Design review of a minibinder against a Desulfonatronospira cytoplasmic protein

The target is a cytoplasmic protein from Desulfonatronospira, possibly a single domain of it, and the binder has 89 residues. Structures and binding effects alike are evaluated in silico, not measured.

Target sequence: MGKVTSLPGRNCVYYSFGRCKYEEYLNPGYQSSWQCRVLAFLEKDYDGLISKADAFDLSFDQVEKIWEKRFAGIGSWADLCGSYLPAGSEDDRCACLFGNACVLMMPECTGVCRLYRPRVQKDIES

Starting design: MLERLRSLEGFPEPRSDERYIYYYELRGKLRLFARRYLRRQGVRNVEEIAERLVEEAERFIEEEGLPPRPYTEEEVEEIFREVIRRFLS

Folding the sequences together gives this model.
């Protein structure tokens, strides 16, 4: 088998921005403190809308119209999160997203370890 | 009935963050529907019972593989009706 000649964990499938995604991969959402700040804001804003809809007996159509306007008006995620980094991927808004969690909140990668799993080379060009 | 609920036809493929938000929105719609339904029935402890029904609906959504998309009030009612039916079984 090939020998690991470098100890940095950069080529590990669980590596992102110096952090290890393994725990979140294994148990999505278990660590609530890792939730993306922008997504947490959206949750709170939506919960507030639902509470108002309940209190003022708004129709589902009214709720949807209000929410569409609010969601479209979020603007830049950078205004809600100082660590925001635009993703190059079509799948994610922020490069630090993994599901609904922020990789920057996850434990630091300590290099190659027993969970190390190398990426397929053609998936990484730079 | 369930086939329609499982369909993504007419919806663009959601991004990762959108998948999360759509399920969160569905939960809120279910809660609103449940509270209004229980109030019309004259039930005590509406908020507590509504939350239990929402928990059951979340299981239903996961078990039946309902996709992350916007759901209409009619679809929310269909989900709720199925959950109540199964809850009583």
């Amino acid at each position: 088998m090939g020998k690991v000649t470098s100890l940095p964990g950069r080529n590990c499938v669980y590596y992102s921005f110096g952090r290890c995604k393994y725990e979140e991969y294994l148990n999505p959402g278990y660590q609530s403190s890792w939730q993306c700040r922008v997504l947490a804001f959206l949750e709170k804003d939506y919960d507030g809308l639902i509470s108002k809809a309940d209190a003022f007996d708004l129709s589902f159509d009214q709720v949807e119209k209000i929410w569409e306007k609010r969601f479209a008006g979020i603007g830049s995620w950078a205004d809600l999160c100082g660590s925001y980094l635009p993703a190059g991927s079509e799948d994610d808004r922020c490069a630090c997203l993994f599901g609904n969690a922020c990789v920057l909140m996850m434990p630091e990668c300590t290099g190659v370890c027993r969970l190390y799993r190398p990426r397929v080379q053609k998936d990484i060009e730079s | 009935m369930l086939e329609r609920l499982r369909s993504l036809e007419g919806f663009p493929e959601p991004r990762s963050d959108e998948r999360y938000i759509y399920y969160y929105e569905l939960r809120g719609k279910l809660r609103l529907f449940a509270r209004r339904y229980l109030r019309r029935q004259g039930v005590r402890n509406v908020e507590e019972i509504a939350e239990r029904l929402v928990e059951e609906a979340e299981r239903f959504i996961e078990e039946e593989g309902l996709p992350p998309r916007p759901y209409t009030e009619e679809e929310v009612e269909e989900i709720f009706r199925e959950v109540i039916r199964r809850f009583l079984s």

The binder lays its second helix along the target. At one end, binder R15, S16 and D17 meet the target loop bearing D91, D92 and R93, with D17 also against target W77. In the middle, binder Y20, I21, Y24 and E25 cover target L39, L42, E43, Y46, D47 and W67. Farther along, binder K29, L32 and F33 surround target F60, joined by E73 and V76 from the fourth helix, while R35, R36 and R39 pair with target D54 and D57.

Each candidate is built from and compared with the reference, the best design so far. Substitutions are always in the binder, and lie in its second helix unless noted.

1. Applied to the starting design, E25→S with R39→K is predicted to be very detrimental to binding. In the reference, E25 lies against target Y46 and hydrogen bonds to W67, while R39 forms a salt bridge with D54. Serine may be too short to reach W67, and lysine keeps the charge but offers fewer hydrogen bonds. The candidate has no reliable placement on the target, and either change could be responsible.

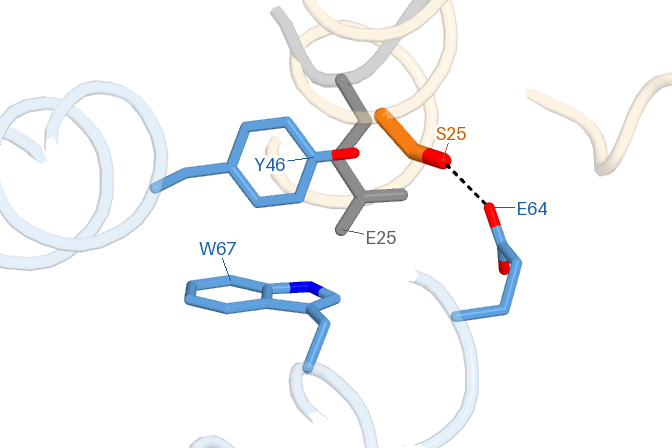
E25→S near target Y46, E64 and W67, with the old side chain gray, the new one orange and target residues blue. Each close-up shows one of several predicted models, with close polar atoms joined by dashes; only those that persist from model to model count as bonds in the text.

2. Once G28→T and R36→M are made, the modelled interaction is severely undermined. G28 only grazes target Y46 and I50, so a branched threonine might crowd them. R36 pairs with target D57 and hydrogen bonds to the backbone of A53 and L58, neither of which a methionine side chain can do. No dependable complex emerges to separate these explanations.

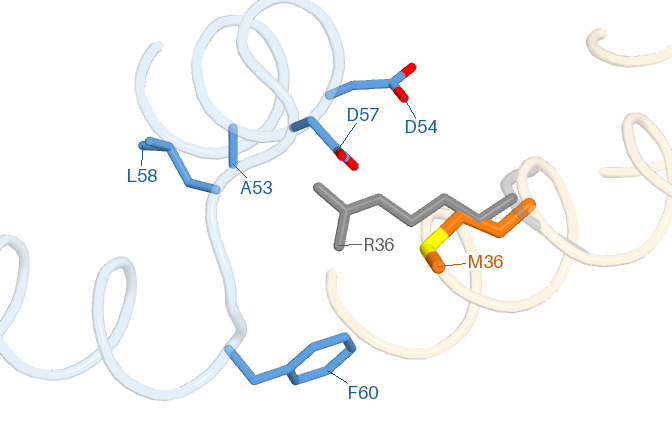
R36→M laid onto the earlier pose, near target A53, D54, D57 and L58.

3. Following R15→M and D17→E, the binder is expected to bind much more weakly. R15, in the loop before the second helix, rests on target D91 but also near the like charge of R93. Methionine removes any repulsion along with any attraction, while glutamate lengthens the acid facing target W77 and R93. The candidate's position is uncertain, and the old contacts do not explain so large a loss.

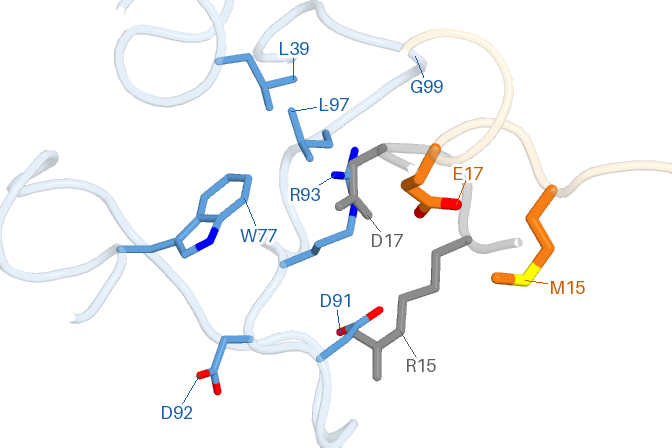
R15→M and D17→E near target W77, D91, D92 and R93.

4. D17→R alone is predicted to harm binding greatly. It puts a long, positive side chain where aspartate meets target W77 and R93. Repulsion from R93 is a plausible cause, though there is no trustworthy pose to confirm it.

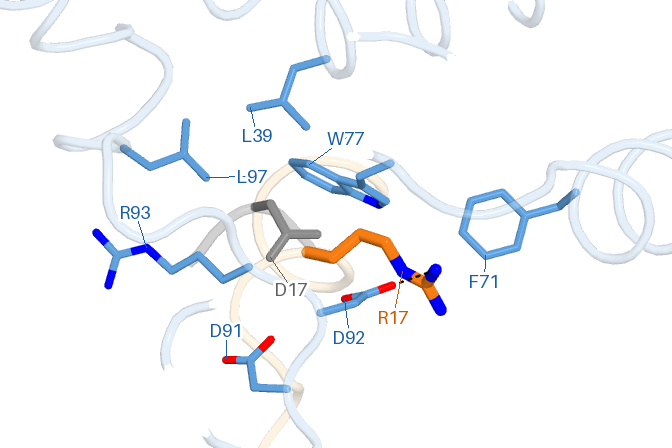
D17→R near target W77, D91, D92 and R93.

5. With L32→R in place, the computed interaction is badly weakened. Leucine sits among target I50, A53, D54 and F60, a largely nonpolar patch. Arginine could in principle pair with D54, but the binder no longer settles into a clear position, which suggests that this patch accommodates a long, charged group poorly.

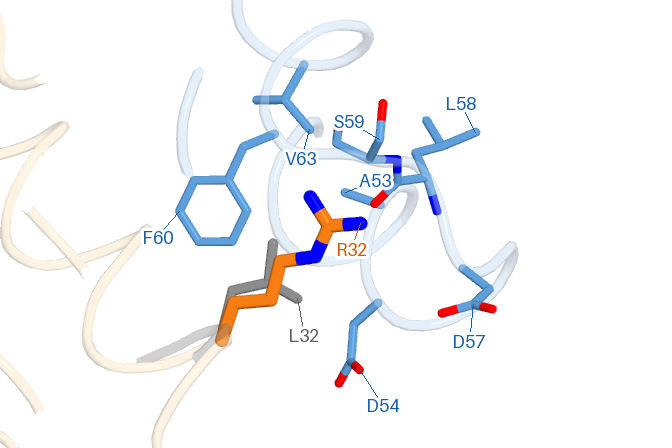
L32→R laid onto the earlier pose, near target A53, D54 and F60.

6. Following D17→Y and F33→Y, the binder is predicted to bind more strongly. Y17 keeps the contacts with target W77 and R93 and extends to L97, while Y33 meets target F60 as phenylalanine did. Binder Y20 also gains target L39, and binder R15 no longer sits close to R93. An aromatic ring plausibly suits the flat faces of tryptophan and arginine, but neither substitution is tested alone. Both are carried forward in the new reference.

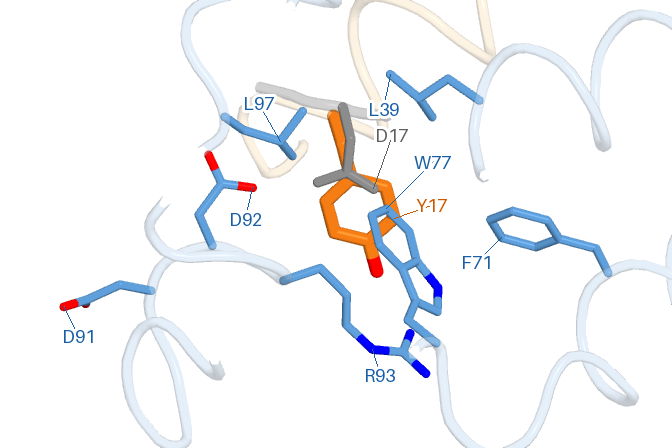
D17→Y near target W77, R93 and L97.

7. Applied to this reference, Y24→R with E73→Q is predicted to impair binding severely. Y24 lies across target E43 and Y46; arginine gains a salt bridge with E43 but gives up Y46. In the fourth helix, Q73 still touches target F60. The new bridge may not repay the lost aromatic packing, although removing the charge at 73 could also matter.

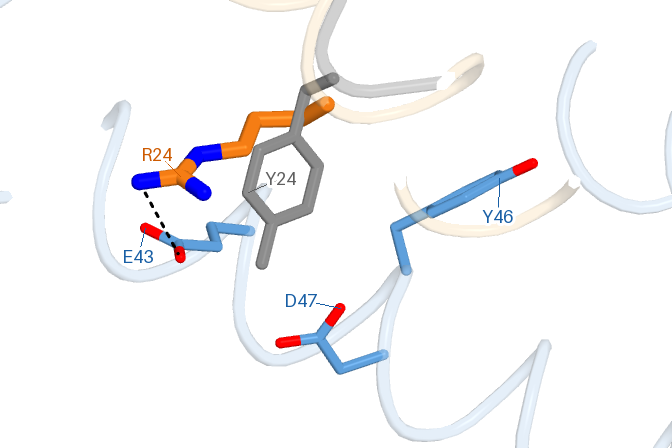
Y24→R near target E43, Y46 and D47.

8. Once Y17→W and E25→L are made, the modelled interaction deteriorates sharply. W17 keeps target W77 but loses R93 and L97. L25 lies against target Y46, E64 and W67, with a backbone hydrogen bond to Y46, but cannot make glutamate's bond to W67. Binder Y20 picks up target W77 while losing N100 and its hydrogen bonds to Q35 and E43. The larger ring, the lost polar anchor or both may be shifting the helix.

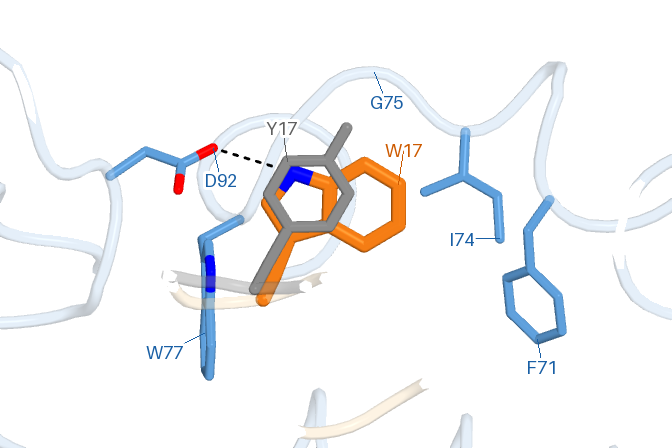
Y17→W near target F71, W77 and D92, with the old binder laid onto the new pose.

9. Following Y17→F and L32→F, much weaker binding is expected. The first removes the hydroxyl from the ring against target W77, R93 and L97. The second puts a bulkier, rigid group where leucine fits against target A53, D54 and F60. Crowding at 32 is a reasonable guess, but with no credible docked structure the hydroxyl cannot be dismissed.

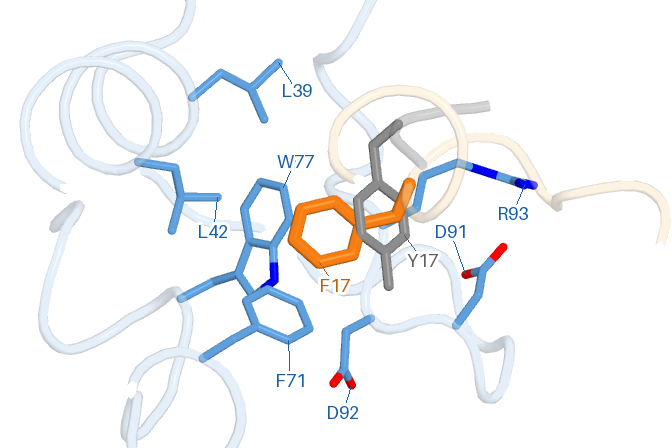
Y17→F near target W77, D92 and R93.

10. K29→Y is predicted to be highly detrimental to binding. Lysine does double duty, lying along target F60 and forming a salt bridge with E64. Tyrosine has neither its charge nor its flexibility, which may be why the candidate finds no well-defined placement.

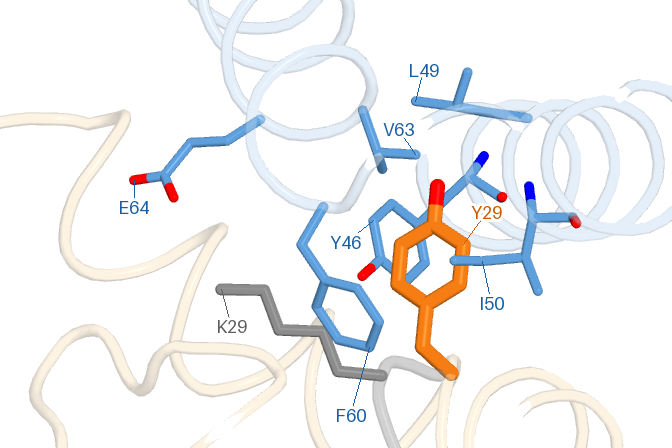
K29→Y laid onto the earlier pose, near target Y46, F60 and E64.

11. With I21→W made, the modelled interaction stays about as in the reference. Isoleucine touches target L39 and F71, whereas tryptophan lies against L42, E43, Y46 and W67. Binder Y20 meanwhile loses target L39 and its hydrogen bond to Q35. The site appears to have room for a large hydrophobic group, with gains and losses roughly cancelling. The reference keeps I21.

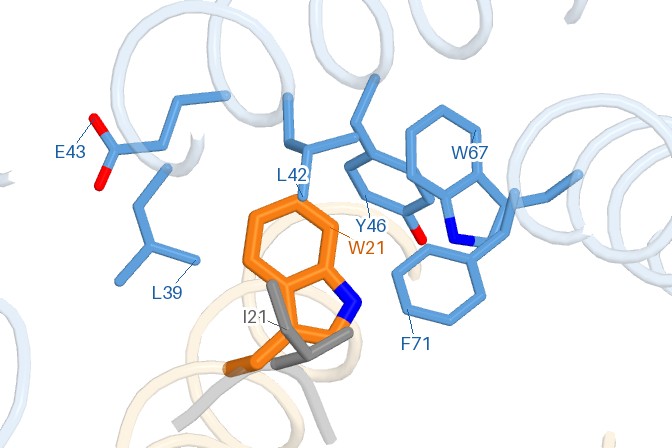
I21→W near target L39, L42, Y46, W67 and F71.

12. Following Y20→F and L32→I, the binder is expected to hold the target far more weakly. Y20 rests against target L39, E43 and N100, with hydrogen bonds to Q35 and E43 that a phenyl ring cannot make. Isoleucine moves the branch at 32 nearer the backbone, changing the shape offered to target A53, D54 and F60. The pose becomes unreliable, and this candidate alone cannot show which change matters.

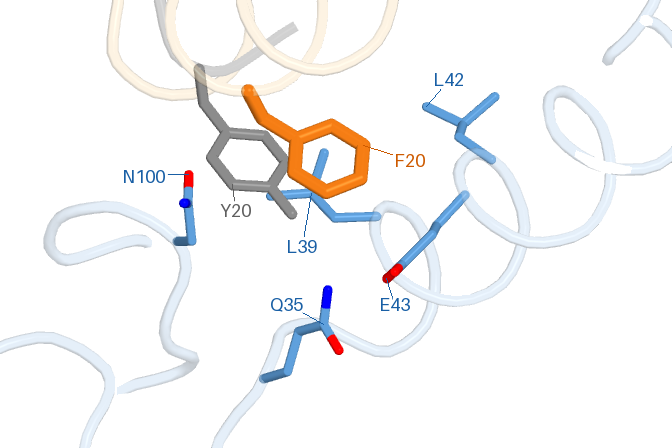
Y20→F near target Q35, L39, E43 and N100.

13. Applied to the reference, K29→W is predicted to damage binding heavily. As with tyrosine, no convincing complex forms. Both rings could offer surface to target F60, but neither can form the salt bridge with E64, so the site seems to need lysine's charge, its slender shape or both.

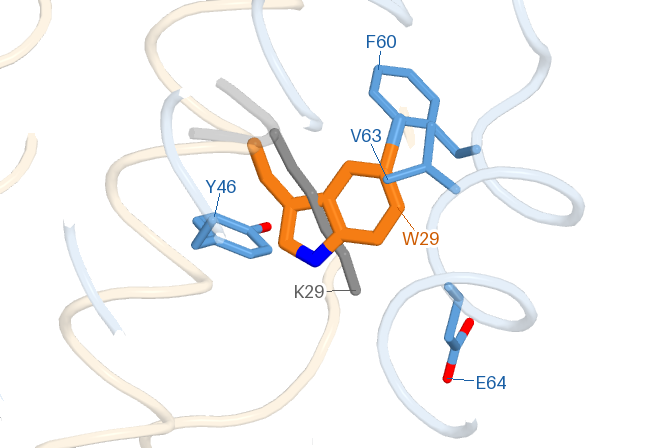
K29→W near target Y46, F60, V63 and E64.

14. Once R36→V is made, the computed interaction is greatly undermined and the binder's placement becomes doubtful. Arginine lies against target D57 and donates hydrogen bonds to the backbone of A53 and L58, where a target helix gives way to a loop. Valine is short and, like the methionine tried earlier, has no side-chain donor, so those bonds probably anchor this end.

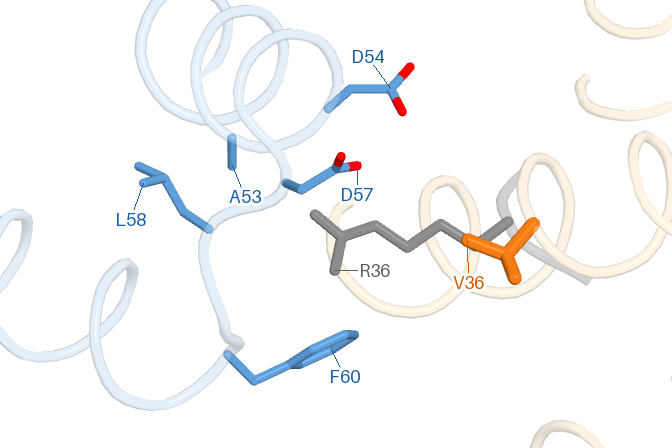
R36→V laid onto the earlier pose, near target A53, D57 and L58.

15. Following S16→V and E73→D, predicted binding is much weaker. S16 has no persistent target contact in this reference, and valine adds one with G99. D73 still touches target F60 but now lies close to the acidic D61 and E64. Charge repulsion is a plausible cause, though valine may contribute.

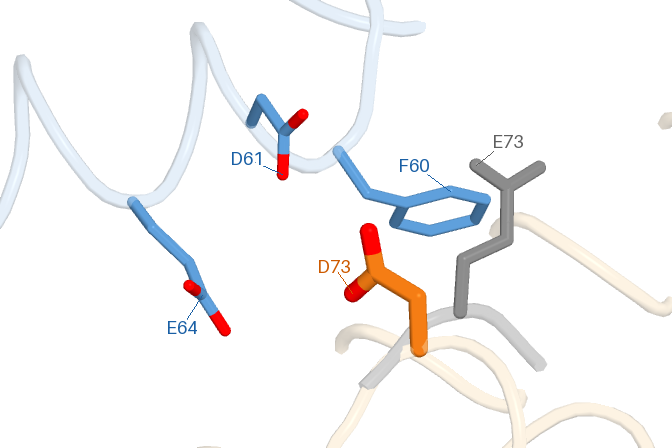
E73→D near target F60, D61 and E64.

16. R39→H with V76→W is predicted to be very unfavorable for binding. Histidine is shorter than arginine and mostly neutral, so it is unlikely to keep the salt bridge with target D54. V76, in the fourth helix, only brushes target F60, and tryptophan may be too large there. The candidate has no settled pose to distinguish the two effects.

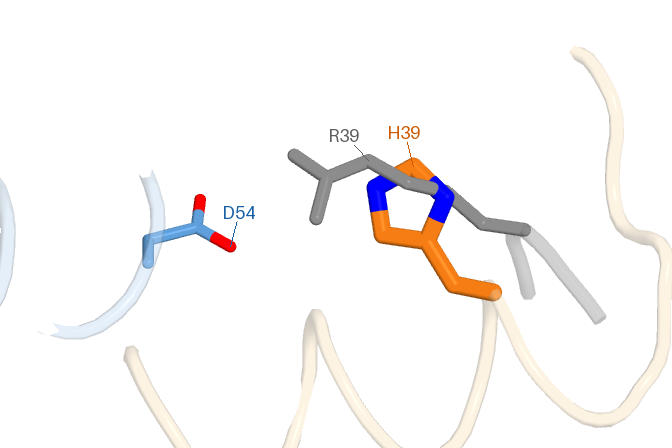
R39→H laid onto the earlier pose, near target D54.

17. Once Y20→F is made alone, the modelled interaction is greatly strengthened. The ring gives up target Q35, L39 and E43 and lies against G99 and N100. Binder Y24 leaves target Y46 and takes over the hydrogen bond to Q35, binder R27 forms a salt bridge with D47, and binder L32 regains I50. Losing the hydroxyl seems to let the helix seat better. This also implicates L32→I in the loss seen with candidate 12. The candidate becomes the reference.

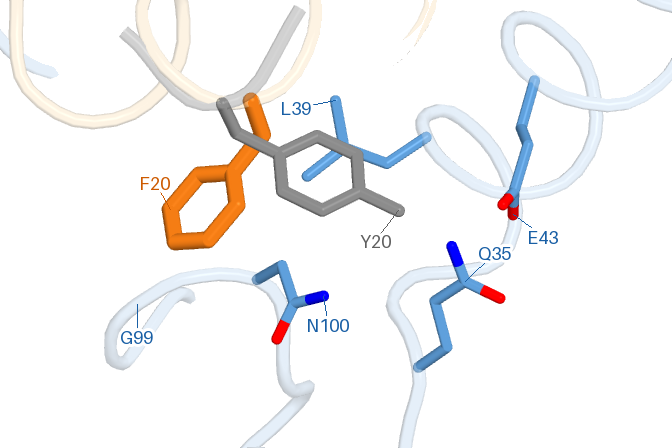
Y20→F near target Q35, E43, G99 and N100.

18. Following R19→L and R39→H, the binder is expected to bind far more weakly. Neither residue at 19 makes lasting contact with the target, while H39 loses the salt bridge with target D54 and gains nothing in return. That loss is the likelier cause, although an indirect effect of L19 is possible. The reference stands.

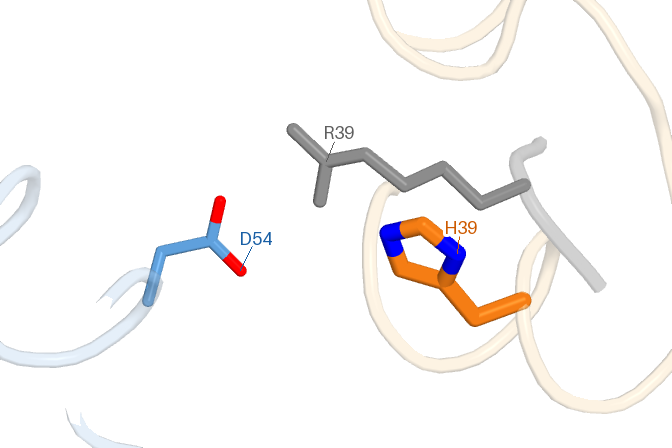
R39→H near target D54.

The best design overall is candidate 17, which carries D17→Y, Y20→F and F33→Y and is predicted to bind far better than the start, with a confidently modelled interface.

Final design: MLERLRSLEGFPEPRSYERFIYYYELRGKLRLYARRYLRRQGVRNVEEIAERLVEEAERFIEEEGLPPRPYTEEEVEEIFREVIRRFLS

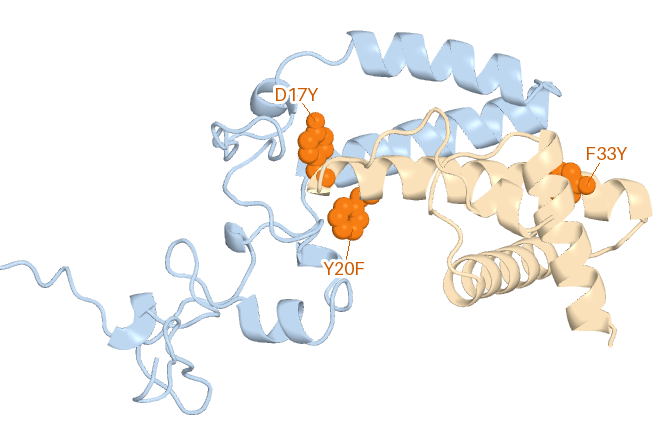
The final complex, with the target pale blue, the binder pale orange and side chains that differ from the start as orange spheres.

The predictions favor a helix with aromatic residues at one end and basic residues along the target's acidic stretch. At binder position 17 they favor tyrosine, which in the final model meets target W77 and D92 and hydrogen bonds to R93, though it arrives together with Y33, which shows no steady target contact in that model. The clearest gain is phenylalanine at 20, against target G99 and N100. Position 21 accepts isoleucine or tryptophan. Y24 and E25, hydrogen bonded to target Q35 and W67 respectively, are worth keeping, although both are only tested in paired substitutions.

Farther along, the predictions favor lysine at 29 for target F60 and E64, leucine at 32 for the patch around I50, A53 and F60, and arginine at 36 for D57 and the nearby backbone. Binder R27 and R31 pair with target D47, and R39 with D54. The models disfavor arginine at 17 or 32, large rings at 29 and loss of the hydrogen-bond donor at 36. Less certainly, they also disfavor reshaping L32, replacing R39, or bringing an acid at 73 close to target D61 and E64.